The target is a hemerythrin-like domain-containing protein from Motiliproteus.

Target sequence: MPVVWQDAMSVGNLIIDDEHKYLFCLINGVELALKLDNNRAILKQLFEQLEEYTLSHFRQEEKTQLKMKYPGYIEHKMEHQRILEQMAALRQRVLESEPISAEEDLEVILEQETAKIDNYGEPGSGAAEPEPAESDSLNLDPQVQEQVVGLLRGWVLDHVLKTDMQMKKYLQRLPKNFL

Starting nanobody (VHH), numbered sequentially along the chain: EVQLQASGGGLVQAGGSLRLSCAASGRTDDDYNMAWFRQAPGKEREFVTAINWAYGIASYTDSVKGRFTISRDNAKNTVYLEMNSLKPEDTAVYYCATDEEPSFSRAYRLDHYDYWGQGTQVTVSS

Structure prediction before any mutation:
Amino acid sequence: MPVVWQDAMSVGNLIIDDEHKYLFCLINGVELALKLDNNRAILKQLFEQLEEYTLSHFRQEEKTQLKMKYPGYIEHKMEHQRILEQMAALRQRVLESEPISAEEDLEVILEQETAKIDNYGEPGSGAAEPEPAESDSLNLDPQVQEQVVGLLRGWVLDHVLKTDMQMKKYLQRLPKNFL
Amino acid sequence: EVQLQASGGGLVQAGGSLRLSCAASGRTDDDYNMAWFRQAPGKEREFVTAINWAYGIASYTDSVKGRFTISRDNAKNTVYLEMNSLKPEDTAVYYCATDEEPSFSRAYRLDHYDYWGQGTQVTVSS
Repeated sequence: MPVVWQDAMSVGNLIIDDEHKYLFCLINGVELALKLDNNRAILKQLFEQLEEYTLSHFRQEEKTQLKMKYPGYIEHKMEHQRILEQMAALRQRVLESEPISAEEDLEVILEQETAKIDNYGEPGSGAAEPEPAESDSLNLDPQVQEQVVGLLRGWVLDHVLKTDMQMKKYLQRLPKNFL
Repeated sequence: EVQLQASGGGLVQAGGSLRLSCAASGRTDDDYNMAWFRQAPGKEREFVTAINWAYGIASYTDSVKGRFTISRDNAKNTVYLEMNSLKPEDTAVYYCATDEEPSFSRAYRLDHYDYWGQGTQVTVSS
């Protein structure tokens, strides 16, 4: 089911709101690609576009937060990092790792894999680029596809509708195009 | 204290329709998810659908998409599950649930929900 923008989702800033709308479009695009095409190369490009845009969006939010002296900046930035790490781990697990069984809990697998990264003491260097599979087609079980979509959509919605919404009372006191 | 009461189950033939209800009491806020899970004989309880109360955002397991619709009635503090084009494999006890702290990313998980209603039996004959 696609995520559709509602006015209640506004954080009170036109630019941030437009970026959130585009994030929803990117998430919806990944969901569609998983259901219709299941093509490895297309999914790789869509994941990379999603991750790149998410990083750019998070950096813009962080710059805005510093300018407005947002008291939640440190915790907000930490959540940004967690989401980016989880998205990258999800992409790697889906595209390059061993086939995922329908009975496996993908969220638990990703938590275990990101915990290994934290345990190495080398910041940002513990995850290897996955090796491309030789097949053009992913053979994901429909239940695994459901988990992938649910995690991606849920991470973005949790961030936008819970964490970013905490900025609203600060942003609505500023010009609507403040950045 | 949060209490949930599920109702509306019954016996139908394949291709038929049912509407389940889950009335909530004891909630003082609107920041939560309501979900339906089901348990077939000899199987584990599985996610069917959830709706976030504040935004009306719904999610569904793939096997019910296009056939089931979750909705809310704010005035009655009640969620509904409209089940259409029912199949024998939809036969199960259906449970409603709600959480203390809402989460979109964990809304599909059994262990996320803090409060559970009594089940209602749905039987679909072939």

All structures and outcomes here are computational predictions, not experimental measurements.

## Trial 1: Trp53Ile

With Trp53Ile in the binder's CDR2, the modelled interface improves over the starting design. Neither tryptophan nor the smaller isoleucine touches the target consistently, so the contacts do not explain the gain. This variant becomes the template, the best design so far, on which further mutations are made.

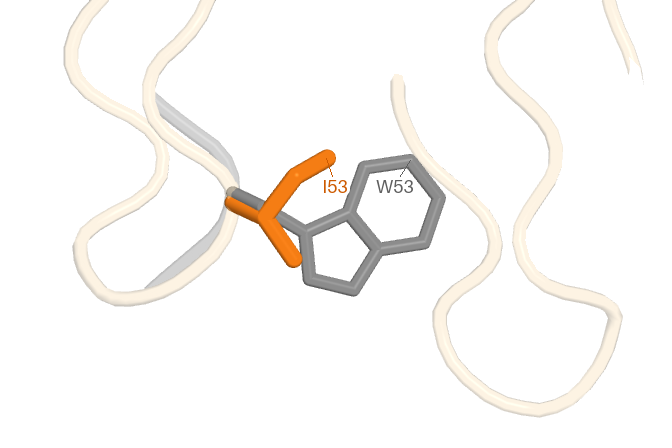
Trp53Ile, with the old side chain gray and the new one orange; target residues, blue in the close-ups, are too distant to appear here. Here and below, any dashes link polar atoms that lie close in one sampled model; the text goes by what most predictions agree on, which may be fewer bonds.

## Trial 2: Ser103Phe/Ser105Gly

The CDR3 pair Ser103Phe/Ser105Gly is expected to hurt greatly. Both serines hydrogen-bond to target Asp158 in the template, and Ser105 also rests against target Gly154. The variant cannot be placed reliably on the target. Removing two hydroxyls beside a carboxylate may contribute, but neither mutation is isolated, and neither is kept.

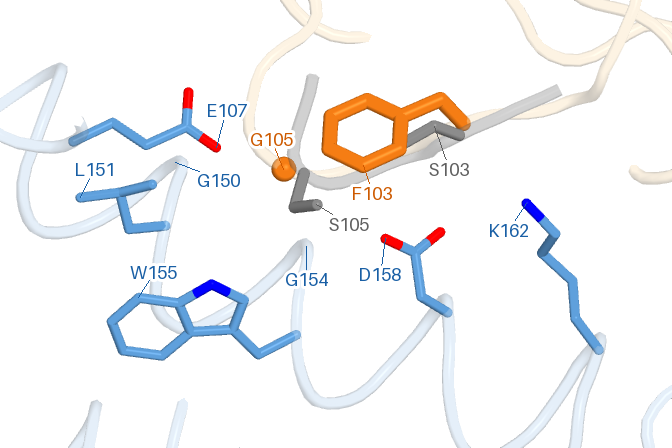
Ser103Phe/Ser105Gly overlaid on the template's pose, with target Gly154, Asp158 and Lys162.

## Trial 3: Ser105Leu/Leu110Ala

The modelled interface deteriorates sharply with Ser105Leu/Leu110Ala in CDR3, and the template stands. Leucine cannot reproduce the side-chain hydrogen bond from Ser105 to target Asp158, while binder Leu110 has no persistent target contact to lose. No dependable binding geometry emerges to show which mutation matters.

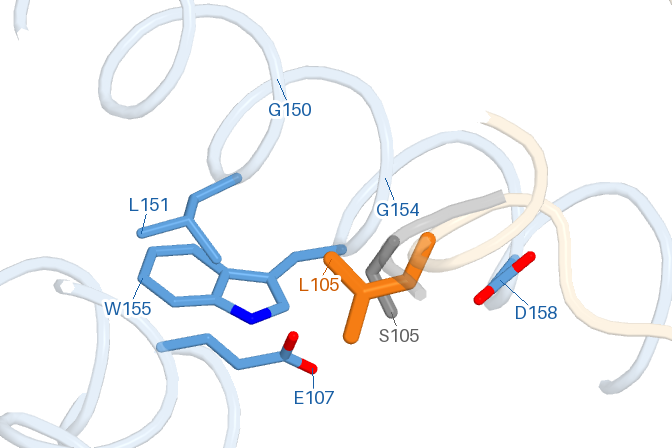
Ser105Leu beside target Leu151, Gly154, Trp155 and Asp158.

## Trial 4: Ala58Thr/Ser105Leu

Ala58Thr/Ser105Leu is expected to hurt severely and is discarded. Ala58, in CDR2, only grazes target Met1 and Arg153, and the variant's placement is too uncertain to assign contacts to the bulkier threonine. Suspicion falls on Ser105Leu, which is shared with the previous trial.

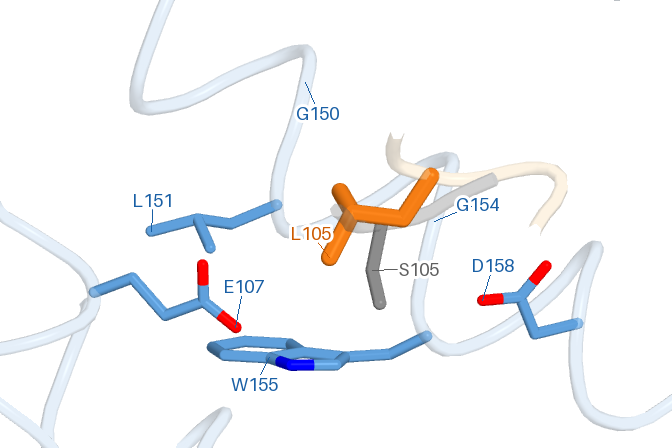
The Ser105Leu mutation, with target Glu107, Gly154 and Asp158.

## Trial 5: Pro102Leu/Ala107Ile

After Pro102Leu/Ala107Ile in CDR3, the modelled interface deteriorates greatly, so the template is unchanged. Pro102 hydrogen-bonds through its backbone to target Lys162, whereas Ala107 makes no lasting contact. Leucine retains the backbone carbonyl but lacks proline's constraining ring. A change in loop shape is possible, though the variant has no reliable pose to confirm it.

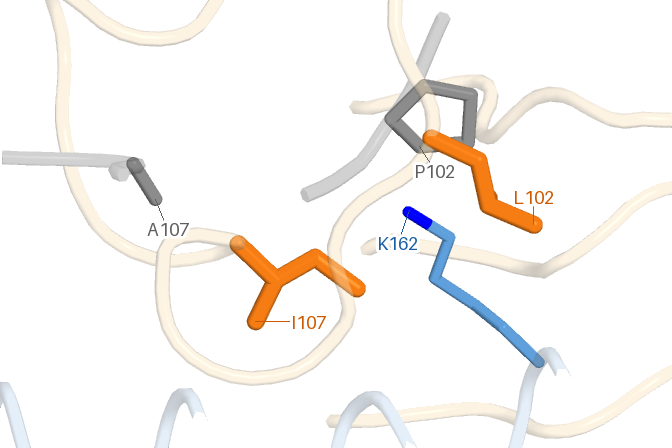
Pro102Leu/Ala107Ile, shown with target Lys162.

## Trial 6: Phe104Leu/Tyr108Phe

Phe104Leu/Tyr108Phe, also in CDR3, is expected to hurt badly and is dropped. Phe104 lies against target Gly154, Leu157, Asp158 and Leu161, with a backbone hydrogen bond to Asp158. Tyr108 merely brushes target Asp105, Glu107 and Leu151. The variant settles into no convincing position, perhaps because leucine covers this helical surface less well than a broad aromatic ring.

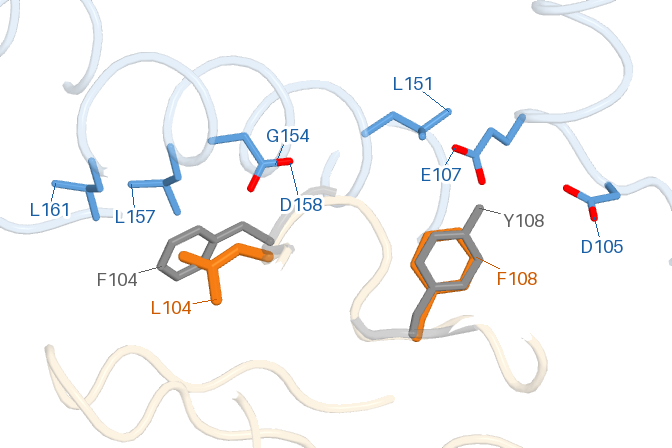
Phe104Leu/Tyr108Phe overlaid on the template's pose, with target Glu107, Leu151, Leu157 and Leu161.

## Trial 7: Tyr55Phe/Phe104Leu

With Tyr55Phe/Phe104Leu, the modelled interface deteriorates steeply, and the template is retained. In CDR2, Tyr55 sits against target Ala8, Met9 and Leu161 and forms a backbone hydrogen bond with target Gln6. Phenylalanine preserves its ring but removes the hydroxyl. The pose is again uncertain, consistent with a need for binder Phe104, although Phe104Leu is not tested alone.

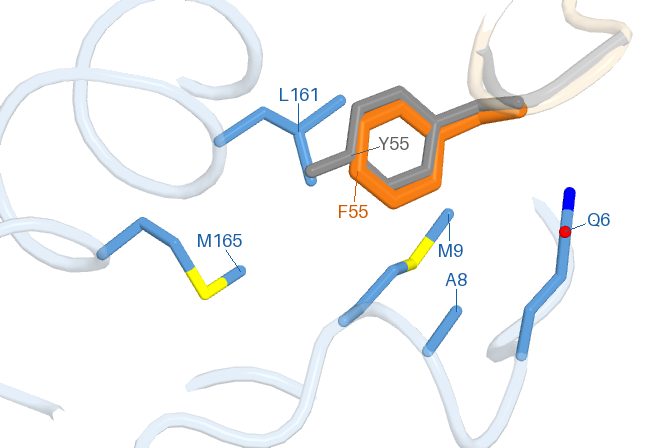
Tyr55Phe near target Gln6, Ala8, Met9 and Leu161.

## Trial 8: Tyr55Arg/Ser105Gly

Tyr55Arg/Ser105Gly is expected to hurt and is not adopted. Arg55 leans on target Met165 in place of the tyrosine's partners, and Gly105 makes backbone hydrogen bonds to target Arg153 and Asp158. The binder shifts: its Ile57 moves from target Leu157 to Ala8, and its Phe104 leaves target Gly154. New contacts from binder Phe47 to target Met1 and binder Ala58 to target Gln6 apparently do not compensate.

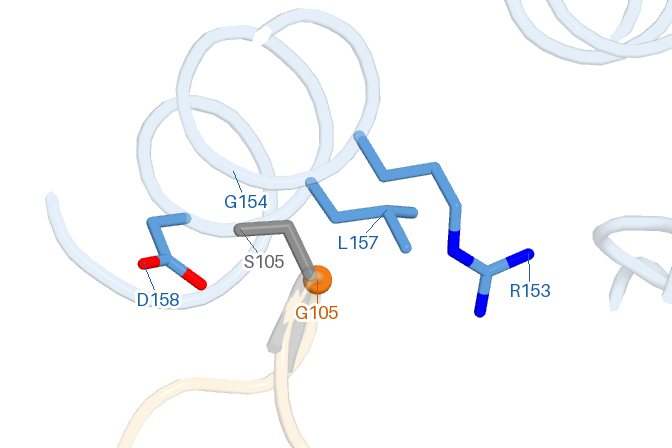
Ser105Gly, with the old binder overlaid on the new pose beside target Arg153, Gly154, Leu157 and Asp158.

## Trial 9: Ile57Thr/Pro102Phe

The modelled interface deteriorates severely with Ile57Thr/Pro102Phe, leaving the template in place. Ile57 in CDR2 packs against target Leu157, whereas the smaller, polar threonine only skims that residue, Gln6 and Met9. Phe102 keeps the backbone hydrogen bond to target Lys162 and adds packing against Leu161 and Lys162. Lost hydrophobic contact, lost proline rigidity or both may outweigh that addition.

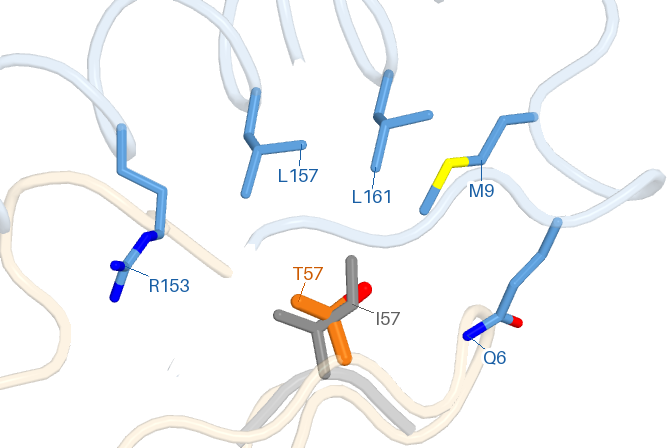
Ile57Thr among target Gln6, Met9 and Leu157.

## Trial 10: Phe104Asp/Arg109His

Phe104Asp/Arg109His in CDR3 is expected to hurt greatly and is set aside. Aspartate would put a negative charge beside target Asp158, where the ring had covered nonpolar surface. Histidine, shorter and mostly neutral, is poorly suited to replace the salt bridges from Arg109 to target Asp105 and Glu107. Either could explain why no trustworthy pose is found.

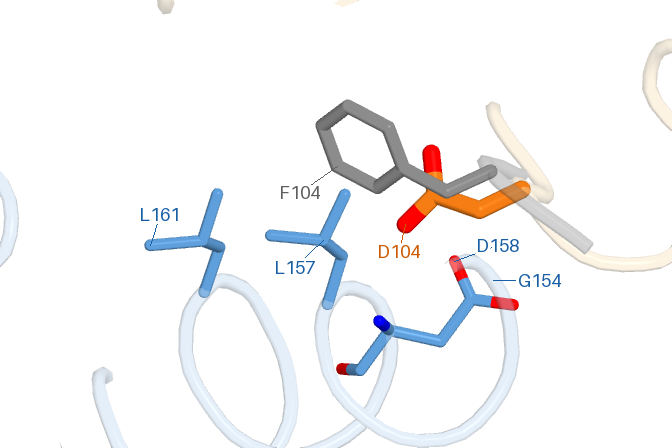
Phe104Asp overlaid on the template's pose, with target Gly154, Leu157, Asp158 and Leu161.

## Trial 11: Ser105Leu

With Ser105Leu alone, the modelled interface deteriorates sharply, and the template stays. The serine hydroxyl that bonds to target Asp158 is gone, and the binder's position is too doubtful to reveal replacement contacts. In this template the mutation is sufficient to cause a loss like those in trials 3 and 4.

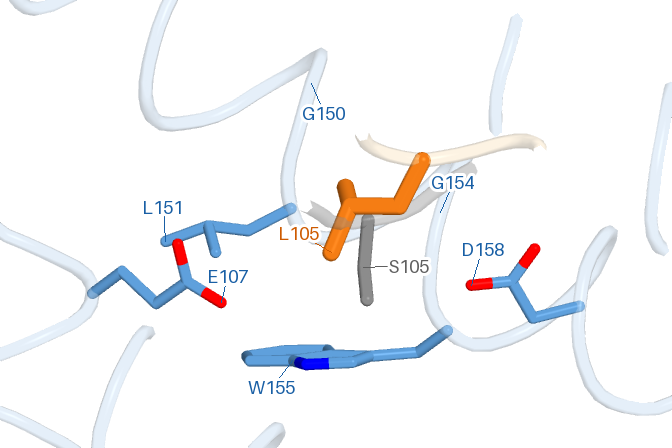
Ser105Leu with target Gly150, Leu151, Gly154, Trp155 and Asp158.

## Trial 12: Ser105Leu/Tyr108Arg

With Ser105Leu/Tyr108Arg, the modelled interface improves, and both mutations enter the template. Leu105 keeps the backbone hydrogen bond to target Asp158 and nestles against target Leu151, Gly154 and Trp155, a nonpolar patch suited to leucine. Binder Phe104 gives up its contact with Gly154.

At binder position 108, light contacts with target Asp105, Glu107 and Leu151 give way to equally light ones with Glu146, Gln147 and Gly150. Comparison with trial 11 shows that Tyr108Arg turns a large loss into a gain. Removing the tyrosine ring may leave room for leucine near target Leu151, but this is an inference, and the arginine is not tested alone.

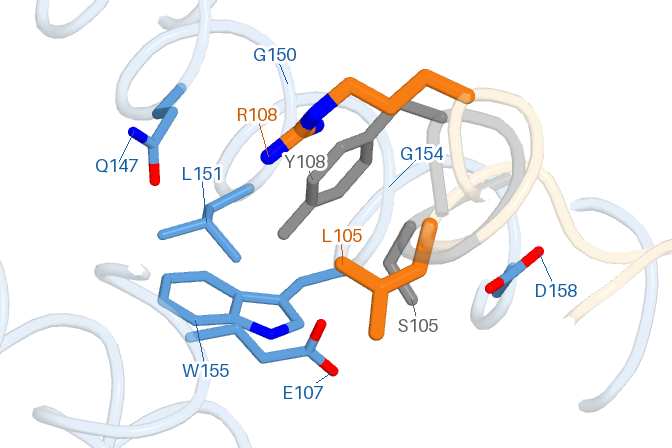
Ser105Leu/Tyr108Arg with target Gln147, Gly150, Leu151, Gly154 and Trp155.

## Trial 13: Tyr55Ala/Arg109Lys

Tyr55Ala/Arg109Lys is expected to hurt severely and is not carried forward. Alanine removes the ring that covers target Ala8, Met9 and Leu161. Lysine keeps the charge facing target Asp105 and Glu107, but lacks arginine's reach and forked hydrogen-bonding group. Either change may be responsible, and the variant's binding geometry is unresolved.

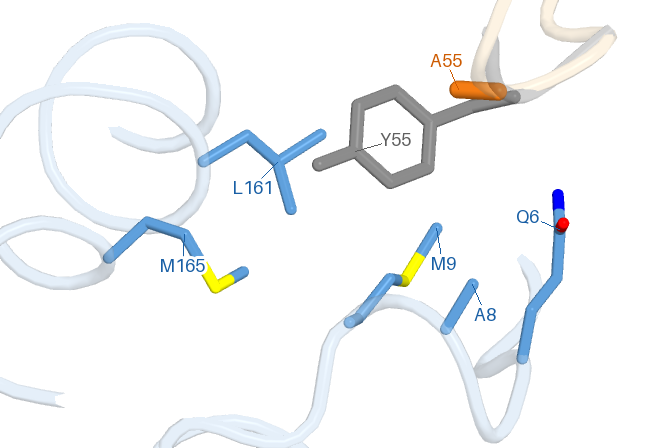
Tyr55Ala overlaid on the template's pose, with target Gln6, Ala8, Met9 and Leu161.

## Trial 14: Ala54Lys/Ala107Ile

Ala54Lys/Ala107Ile, spanning CDR2 and CDR3, is expected to help, and the variant becomes the template. Neither position touches the target steadily before or after, so direct contacts offer no explanation. Lysine might complement the target's overall negative charge, or isoleucine might support the loop, but their contributions cannot be separated.

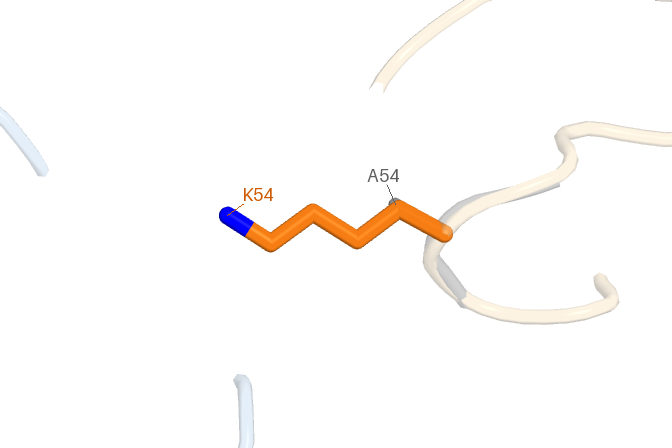
Ala54Lys, with no target residue near enough to be drawn.

## Trial 15: Met34Ile/Leu105Pro

The modelled interface deteriorates with Met34Ile/Leu105Pro, and the template holds. Position 34 in CDR1 has no regular target contact in either form. Pro105 rests on target Gly154, Trp155 and Asp158 but loses Leu151 and the backbone hydrogen bond to Asp158, probably because proline has no amide hydrogen.

Binder Ser103 also loses its bond to target Asp158, and binder Tyr55 its contact with target Met9. A hydrogen bond from framework Thr61 to target Glu146 and renewed packing of binder Phe104 on target Gly154 seem insufficient in return.

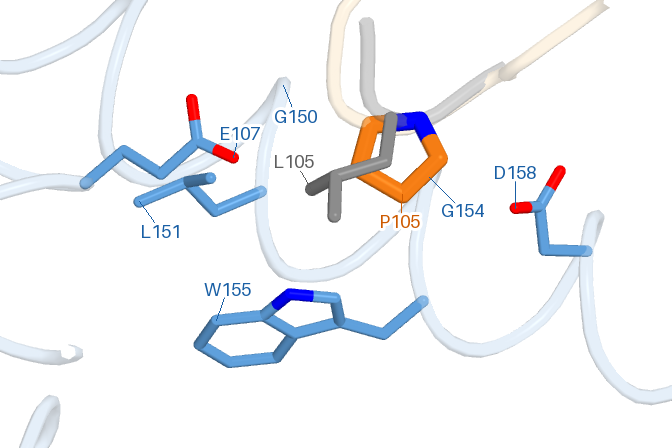
Leu105Pro beside target Leu151, Gly154, Trp155 and Asp158.

## Trial 16: Ser103Asp/Arg106Leu

Ser103Asp/Arg106Leu in CDR3 is expected to hurt greatly and is rejected. Aspartate replaces a hydrogen-bond partner of target Asp158 with a like charge, and leucine cannot form the salt bridge that Arg106 makes to target Glu107. Poorer charge matching plausibly explains why the binder can no longer be positioned with confidence.

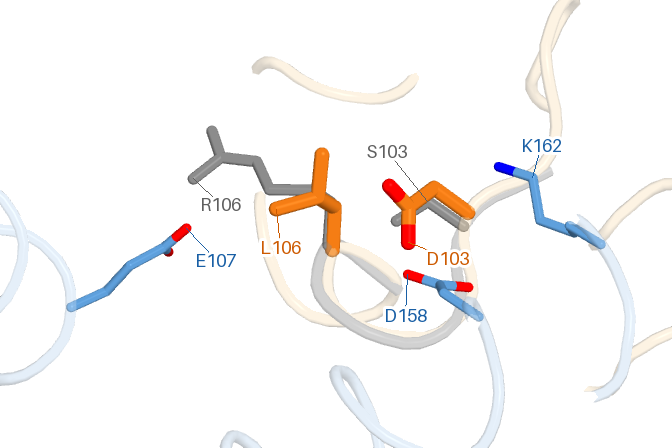
Ser103Asp/Arg106Leu overlaid on the template's pose, with target Glu107, Asp158 and Lys162.

## Final design and target preferences

The best design is the template from trial 14, carrying Trp53Ile/Ala54Lys/Ser105Leu/Ala107Ile/Tyr108Arg. Its modelled interface improves greatly over the start and is predicted with confidence.

Final sequence: EVQLQASGGGLVQAGGSLRLSCAASGRTDDDYNMAWFRQAPGKEREFVTAINIKYGIASYTDSVKGRFTISRDNAKNTVYLEMNSLKPEDTAVYYCATDEEPSFLRIRRLDHYDYWGQGTQVTVSS

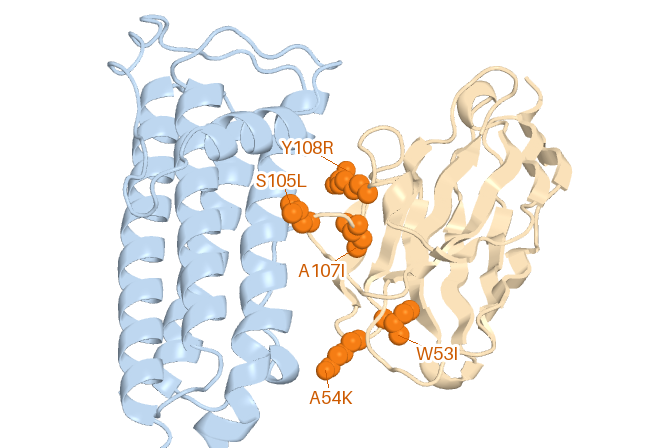
The final complex, with the target pale blue, the binder pale orange and side chains that differ from the start as orange spheres.

The predictions favor a CDR3 that combines hydrophobic packing with hydrogen bonds around target Asp158. On the binder, aromatic Phe104 covers target Leu157 and Leu161, while Leu105 covers target Leu151, Gly154 and Trp155. The small, polar Ser103 and the backbone at 104 and 105 bond to Asp158, and the Pro102 backbone bonds to target Lys162. Leu105 is favored only alongside Arg108, which in the final model forms a salt bridge with target Glu146.

Around this core, the predictions favor binder arginines at 106 and 109 facing the target's acidic Asp105 and Glu107 region. In CDR2 they favor tyrosine at 55 against target Ala8, Met9 and Leu161, and hydrophobic Ile57 against target Leu157. Binder Ile53, Lys54 and Ile107 accompany gains without steady contacts.

Disfavored designs put acidic side chains near target Asp158, remove the binder's rings at 55 or 104, replace its Pro102, Arg106 or Arg109, or place glycine or proline at 105. These cautions come from paired mutations, so individual blame is uncertain, and Ser105Leu shows that a nearby change can reverse a predicted outcome.